The starting design was a 124-residue nanobody directed at a cupin type-2 domain-containing protein from Alphaproteobacteria.

Target sequence: MIGIAEIAPNVSIGRHTHPGPESGYLIEGGFELLIDGEAPRMLKAGDSYKVPPRTVHDAKTGPEGAKVIATYVVEKGQPIASPAK

Starting nanobody: QVQLVESGGGLVQAGGSLTLSCVASGRTDSLNSAGWFRQAPGKEREFVAAILLSLGSTNYADSVKGRFTISRDDAKNTVYLQMNSLKPEETAVYYCAASDNFVLIPKDGRYDYWGQGTQVTVSS

Residues are numbered sequentially along each chain, not by an antibody scheme. All structures here, and the effects of all mutations, came from computational prediction rather than measurement.

The nanobody's CDR3 lay along the target strand containing Ile4 to Ile7. Binder Phe102 and Leu104 formed backbone-to-backbone hydrogen bonds with target Ile4, Glu6 and Ala8, much as neighbouring strands pair in a sheet. Binder Asn101 bonded to the backbone of target Ile4, and binder Arg110 made a salt bridge with target Glu6. From CDR2, Leu52, Leu55 and Ser57 covered a patch comprising target Ile7, Ile13, His16 and Ala81. This design was the first reference, meaning the best so far, from which each new design was made and against which it was judged.

## Design 1: Ser54

Relative to the reference, Ser54→Tyr in CDR2 made an equivalent predicted binder. The serine had only grazed target Ala81 and Pro83, and the much larger tyrosine did the same. The ring apparently found no useful surface, and serine stayed.

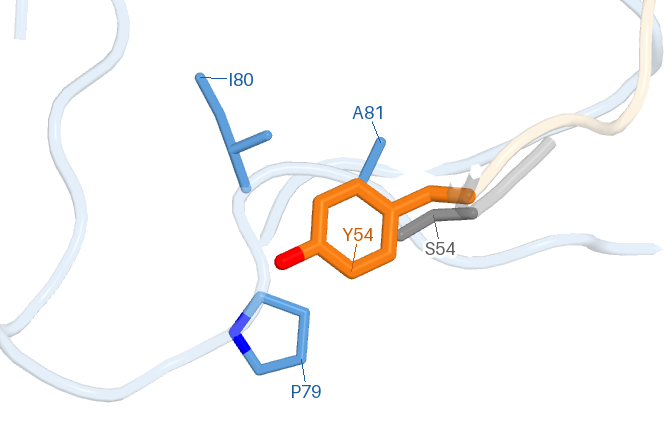
Ser54→Tyr near target Pro79, Ile80 and Ala81, with the old side chain gray, the new one orange and target residues blue. The close-ups each come from a single predicted structure, whose polar contacts are dashed; the text goes by what most predictions agree on, which may be fewer bonds.

## Design 2: Leu104

The Leu104→Tyr variant was set against the reference, and its predicted binding was inferior. The leucine had rested against target Ile7 while its backbone paired with target Glu6 and Ala8. With tyrosine, no reliable binding arrangement emerged. A rigid ring may fit poorly where the backbones approach so closely. Leucine was retained.

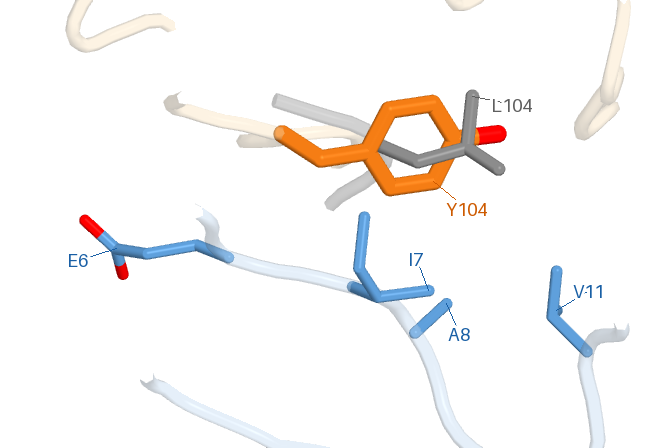
Leu104→Tyr laid onto the earlier design's pose, with target Glu6, Ile7, Ala8 and Val11.

## Design 3: Asn101 and Phe102

With Asn101→Gln and Phe102→Val, the binder was predicted to perform like the reference. Glutamine kept the hydrogen bond to the backbone of target Ile4, though not the packing. Valine still met target Ala5 and paired with Glu6, but lost Tyr72 and the backbone pairing with Ile4. Meanwhile, binder Arg110 bonded to that Ile4 backbone and binder Ser54 settled against target Ala81. Gains and losses may have cancelled, and neither mutation was kept.

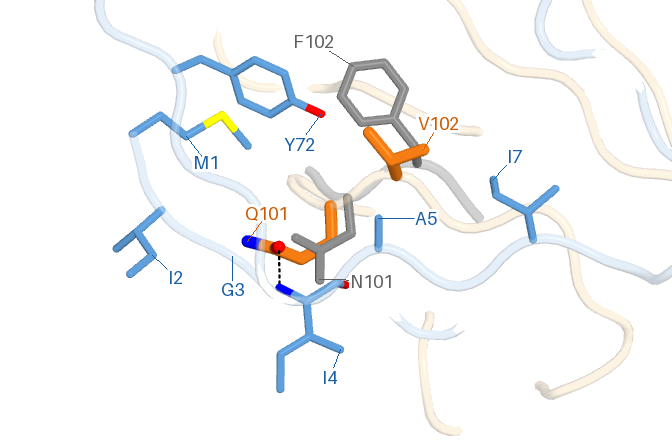
Asn101→Gln and Phe102→Val beside target Met1 to Ala5, Ile7 and Tyr72.

## Design 4: Leu104

Leu104→Trp made a far poorer predicted binder than the reference. In place of leucine's backbone pairing and its contact with target Ile7, there was no dependable pose at all. Tryptophan is bulkier still than tyrosine, so the larger penalty was consistent with limited room here. The reference stood.

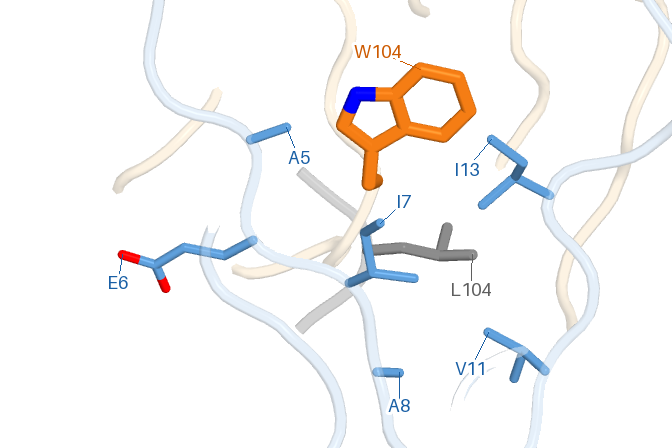
Leu104→Trp with target Ala5 to Ala8, Val11 and Ile13.

## Design 5: Val103

The Val103→Leu variant proved superior to the reference in predicted binding. Valine had scarcely reached target Glu6, whereas the longer leucine packed against it. Glutamate has a nonpolar stem beneath its charged tip, which a leucine can plausibly cover. Binder Phe102 also gained target Met1, although binder Ser57 and Asn101 lost their hydrogen bonds to the backbones of target Ser12 and Ile4, respectively. This design became the reference.

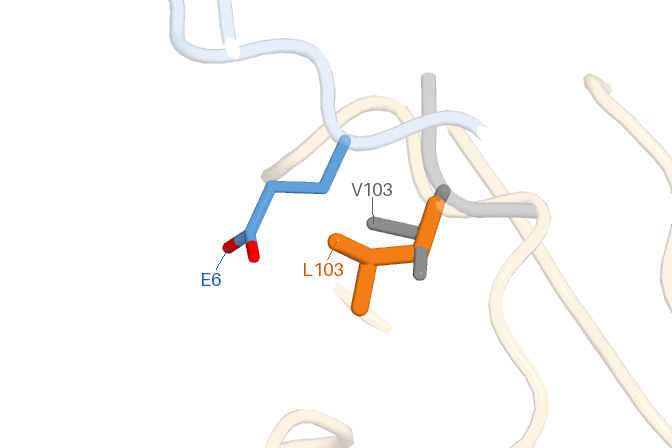
Val103→Leu next to target Glu6.

## Design 6: Ala34

Carrying Ala34→Ser in CDR1, the binder was expected to perform about like the reference. Neither residue made lasting contact with the target, so the added hydroxyl had no partner there. Alanine stayed.

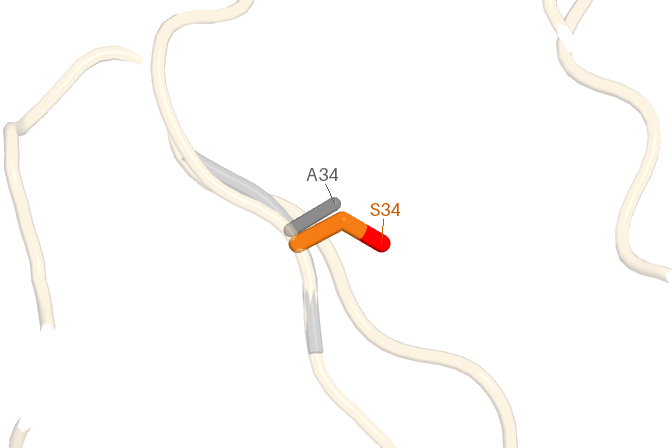
Ala34→Ser, with no target residue close enough to be drawn.

## Design 7: Pro106

Pro106→Met in CDR3 made the binder poorer than the reference, by prediction. Proline had brushed target Ala8, while methionine held no steady contact, and binder Phe102 traded target Met1 for Ile80. Proline restricts the backbone, so its value may have lain in shaping the loop. It was retained.

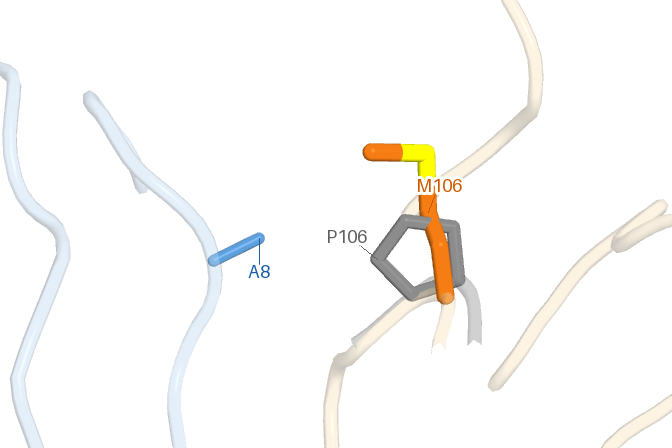
Pro106→Met near target Ala8.

## Design 8: Ser57

Set against the reference, the Ser57→Thr variant showed superior modelled binding. Like serine, threonine packed against target Ile13 and hydrogen-bonded to its backbone. Elsewhere, binder Leu55 gained target Pro83, and binder Phe102 gained target Ile80. Threonine keeps the hydroxyl and adds a methyl group, which may have steadied CDR2 against this nonpolar patch. The mutation was carried forward.

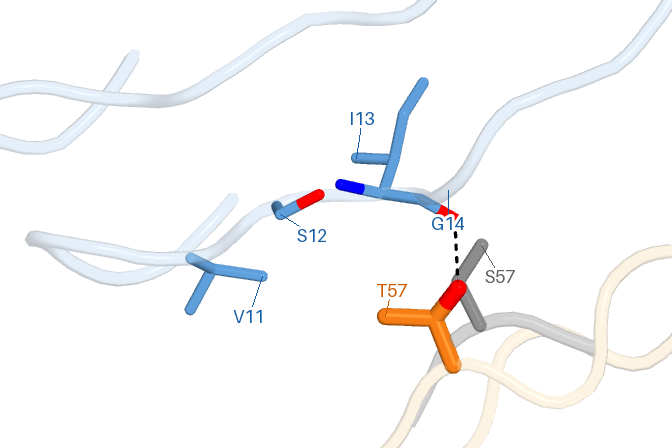
Ser57→Thr beside target Val11, Ser12, Ile13 and Gly14.

## Design 9: Leu104

With Leu104→Glu, the binder was predicted to underperform the reference by a wide margin. The pose shifted: glutamate contacted target Glu6 and bonded to its backbone, but leucine's contacts with target Ile7 and Ala8 were gone. Binder Asn101 and Phe102 lost their hold on target Ile4 and Ala5, despite new contacts elsewhere with target Val11 and Ala81. A charge probably suited this nonpolar site badly, especially near the acidic target Glu6. Leucine stayed.

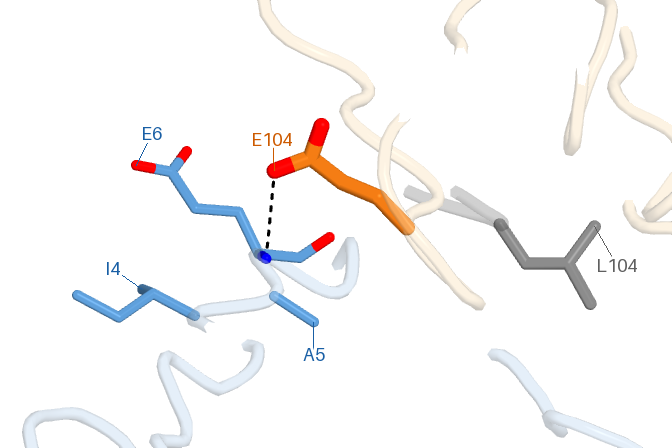
Leu104→Glu with target Ile4, Ala5 and Glu6, the old binder laid onto the new pose.

## Design 10: Ile105

Ile105→Phe in CDR3 made a much poorer predicted binder than the reference. Both side chains lay against target Glu6, and the only loss was binder Phe102's contact with target Met1. The contacts did not explain so large a drop. Isoleucine, whose branched shape favors an extended backbone, was kept.

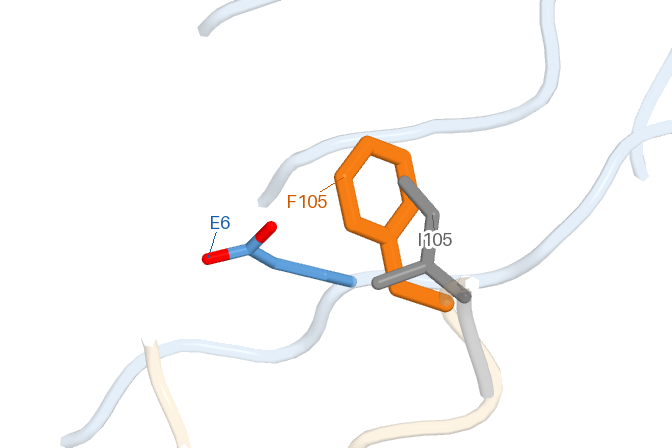
Ile105→Phe next to target Glu6.

## Design 11: Gly109

The Gly109→Asp variant in CDR3 was superior to the reference in computed binding. Neither residue touched the target consistently, so contacts offered no explanation. Replacing a flexible glycine might have helped the loop hold its shape. This design became the reference.

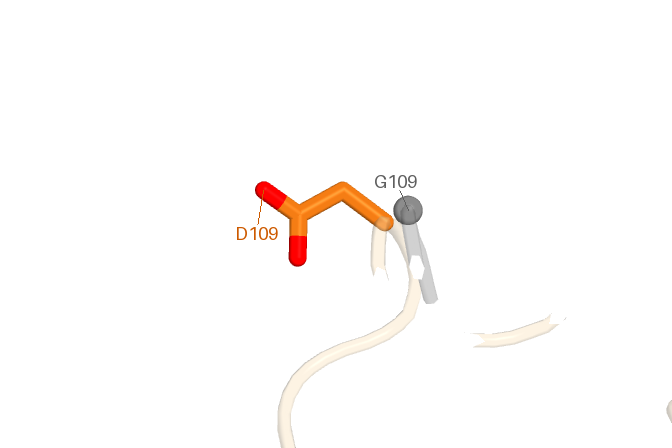
Gly109→Asp, with no target residue near enough to appear.

## Design 12: Asn59 and Asn101

With Asn59→Val and Asn101→Phe, the binder was expected to underperform the reference. In CDR2, Asn59 had only skimmed target Ala8 and Val11, whereas valine packed against Val11, and binder Leu52 picked up target Ile13. Phenylalanine lay against target Ile4, as Asn101 had. This design alone could not assign the loss to either mutation, and both were dropped.

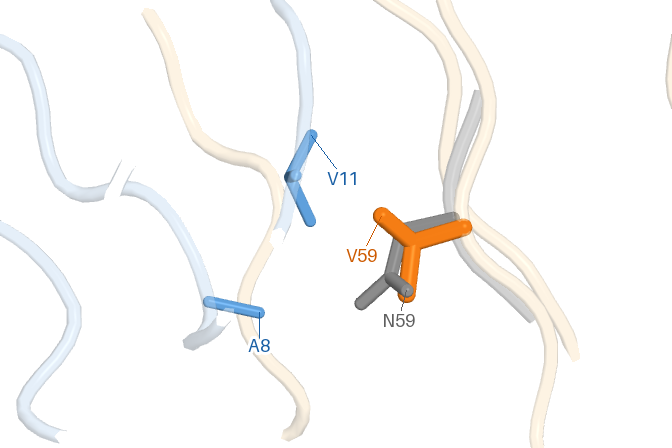
Asn59→Val near target Ala8 and Val11.

## Design 13: Asn101

Asn101→Phe on its own made a far poorer predicted binder than the reference. The contact with target Ile4 persisted, and the reference already lacked the Asn101 hydrogen bond, so no lost contact accounted for the result. The site may simply prefer a polar side chain. Since the previous design had suffered less, its Val59 seemed to have offset some of the damage. Asparagine stayed.

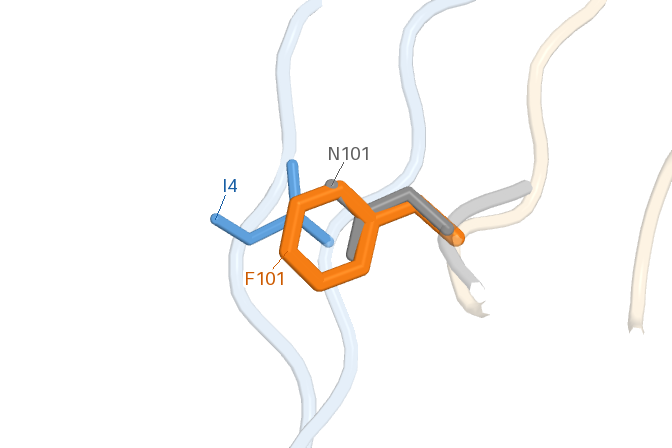
Asn101→Phe beside target Ile4.

## Design 14: Asn101 and Leu104

The variant combining Asn101→Met and Leu104→Trp was far inferior to the reference in predicted binding. The original residues had held target Ile4 and Glu6 to Ala8, but now the binder could not be placed with confidence. Tryptophan had caused the same trouble alone, so little could be concluded about methionine. Neither was kept.

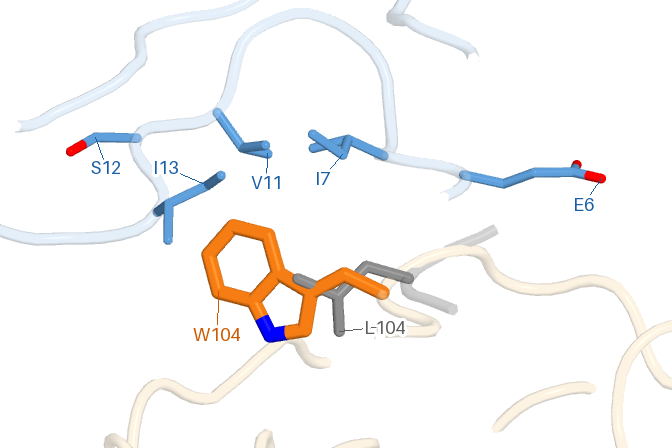
Leu104→Trp with target Glu6, Ile7, Val11, Ser12 and Ile13.

## Design 15: Asn59 and Leu103

With Asn59→Tyr and Leu103→Ile, the binder was predicted to outperform the reference. Tyrosine turned asparagine's glancing contact into packing against target Ala8 and Val11, small nonpolar residues that an aromatic ring can cover. Isoleucine kept leucine's contact with target Glu6. Binder Asn101 regained its hydrogen bond to the backbone of target Ile4, and binder Ile105 reached target Ala8. The credit could not be divided between the mutations, and both were carried forward.

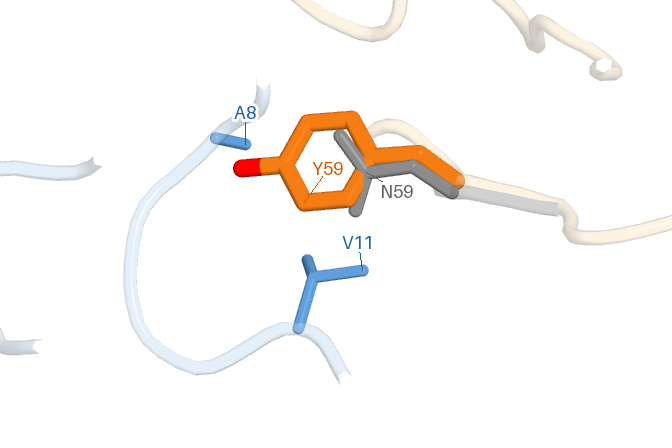
Asn59→Tyr beside target Ala8 and Val11.

## Design 16: Asn101

Relative to the reference, Asn101→Ile made a much poorer predicted binder. Isoleucine spread across target Met1, Gly3, Ile4 and Ala5, but its side chain could not replace asparagine's hydrogen bond. Binder Phe102 lost target Ala5 and its backbone pairing with Ile4, and binder Ile103 lost target Glu6. New contacts from binder Asn32 and Arg110 did not compensate. The extra nonpolar packing apparently came at the cost of strand pairing, and asparagine stayed.

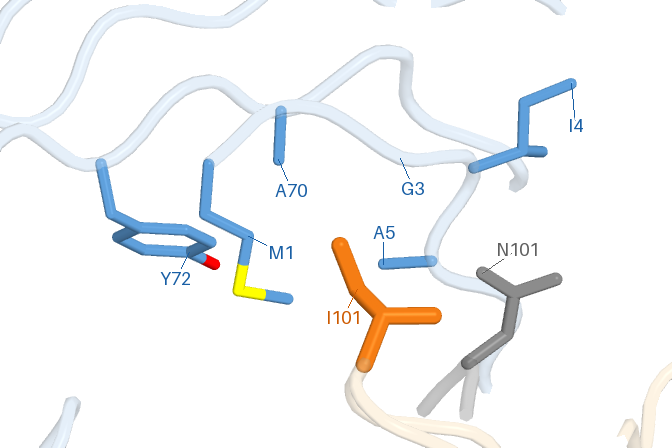
Asn101→Ile among target Met1, Gly3, Ile4, Ala5, Ala70 and Tyr72.

## Design 17: Leu55 and Leu104

The variant with Leu55→Asp and Leu104→Val was far inferior to the reference in modelled binding, and yielded no trustworthy pose. Leu55 had nestled against target His16 and Ala81 to Pro83, a largely uncharged patch where aspartate could be costly to bury. Valine might have been too short to replace Leu104 against target Ile7. Either mutation could have been responsible, and neither was kept.

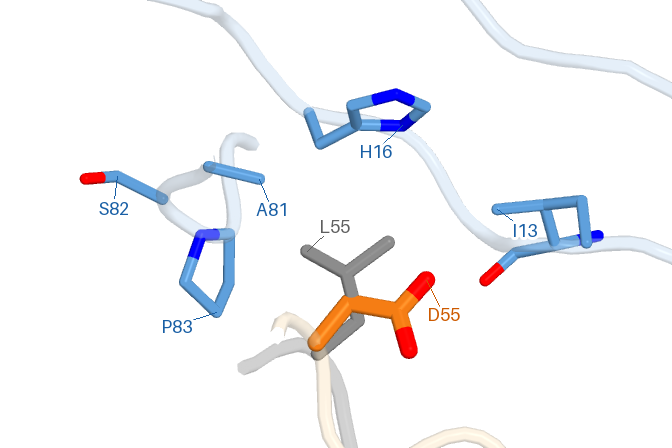
Leu55→Asp laid onto the earlier design's pose, with target Ile13, His16, Ala81, Ser82 and Pro83.

## What the target asked of a binder

The best overall was design 15, with a confidently modelled interface and far better predicted binding than the start. It carried Ser57→Thr, Asn59→Tyr, Val103→Ile (by way of leucine) and Gly109→Asp.

Final nanobody: QVQLVESGGGLVQAGGSLTLSCVASGRTDSLNSAGWFRQAPGKEREFVAAILLSLGTTYYADSVKGRFTISRDDAKNTVYLQMNSLKPEETAVYYCAASDNFILIPKDDRYDYWGQGTQVTVSS

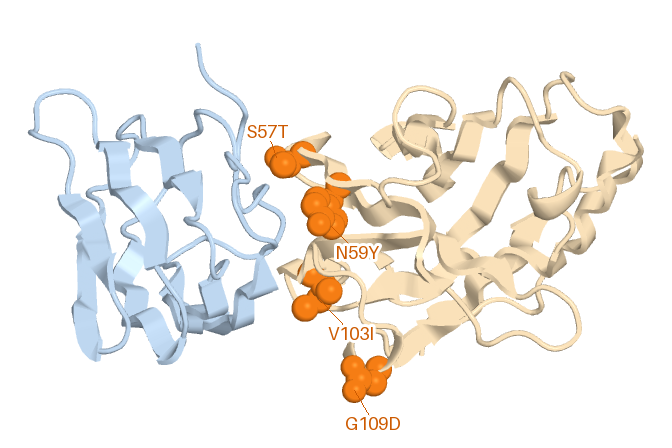
The whole final complex, with the target pale blue, the binder pale orange and side chains differing from the start as orange spheres.

Above all, the predictions favored a CDR3 whose backbone paired with target Ile4 to Ala8 through binder Phe102 and Leu104. Position 104 was best served by leucine against target Ile7, and position 101 by a polar amide able to bond to the backbone of target Ile4. Around target Glu6, the preferred arrangement was leucine or isoleucine at binder position 103 and isoleucine at 105, with the Arg110 salt bridge in place. Pro106 and Asp109 were favored too, perhaps for loop shape.

In CDR2, the favored design kept Leu55 against target His16 and Ala81 to Pro83, placed a small hydroxyl-bearing threonine at 57 against target Ile13, and covered target Ala8 and Val11 with Tyr59.

The predictions argued against aromatic or acidic residues at binder position 104, phenylalanine or isoleucine at 101, phenylalanine at 105 and methionine at 106. Added nonpolar contact was favored only where the backbone pairing stayed intact.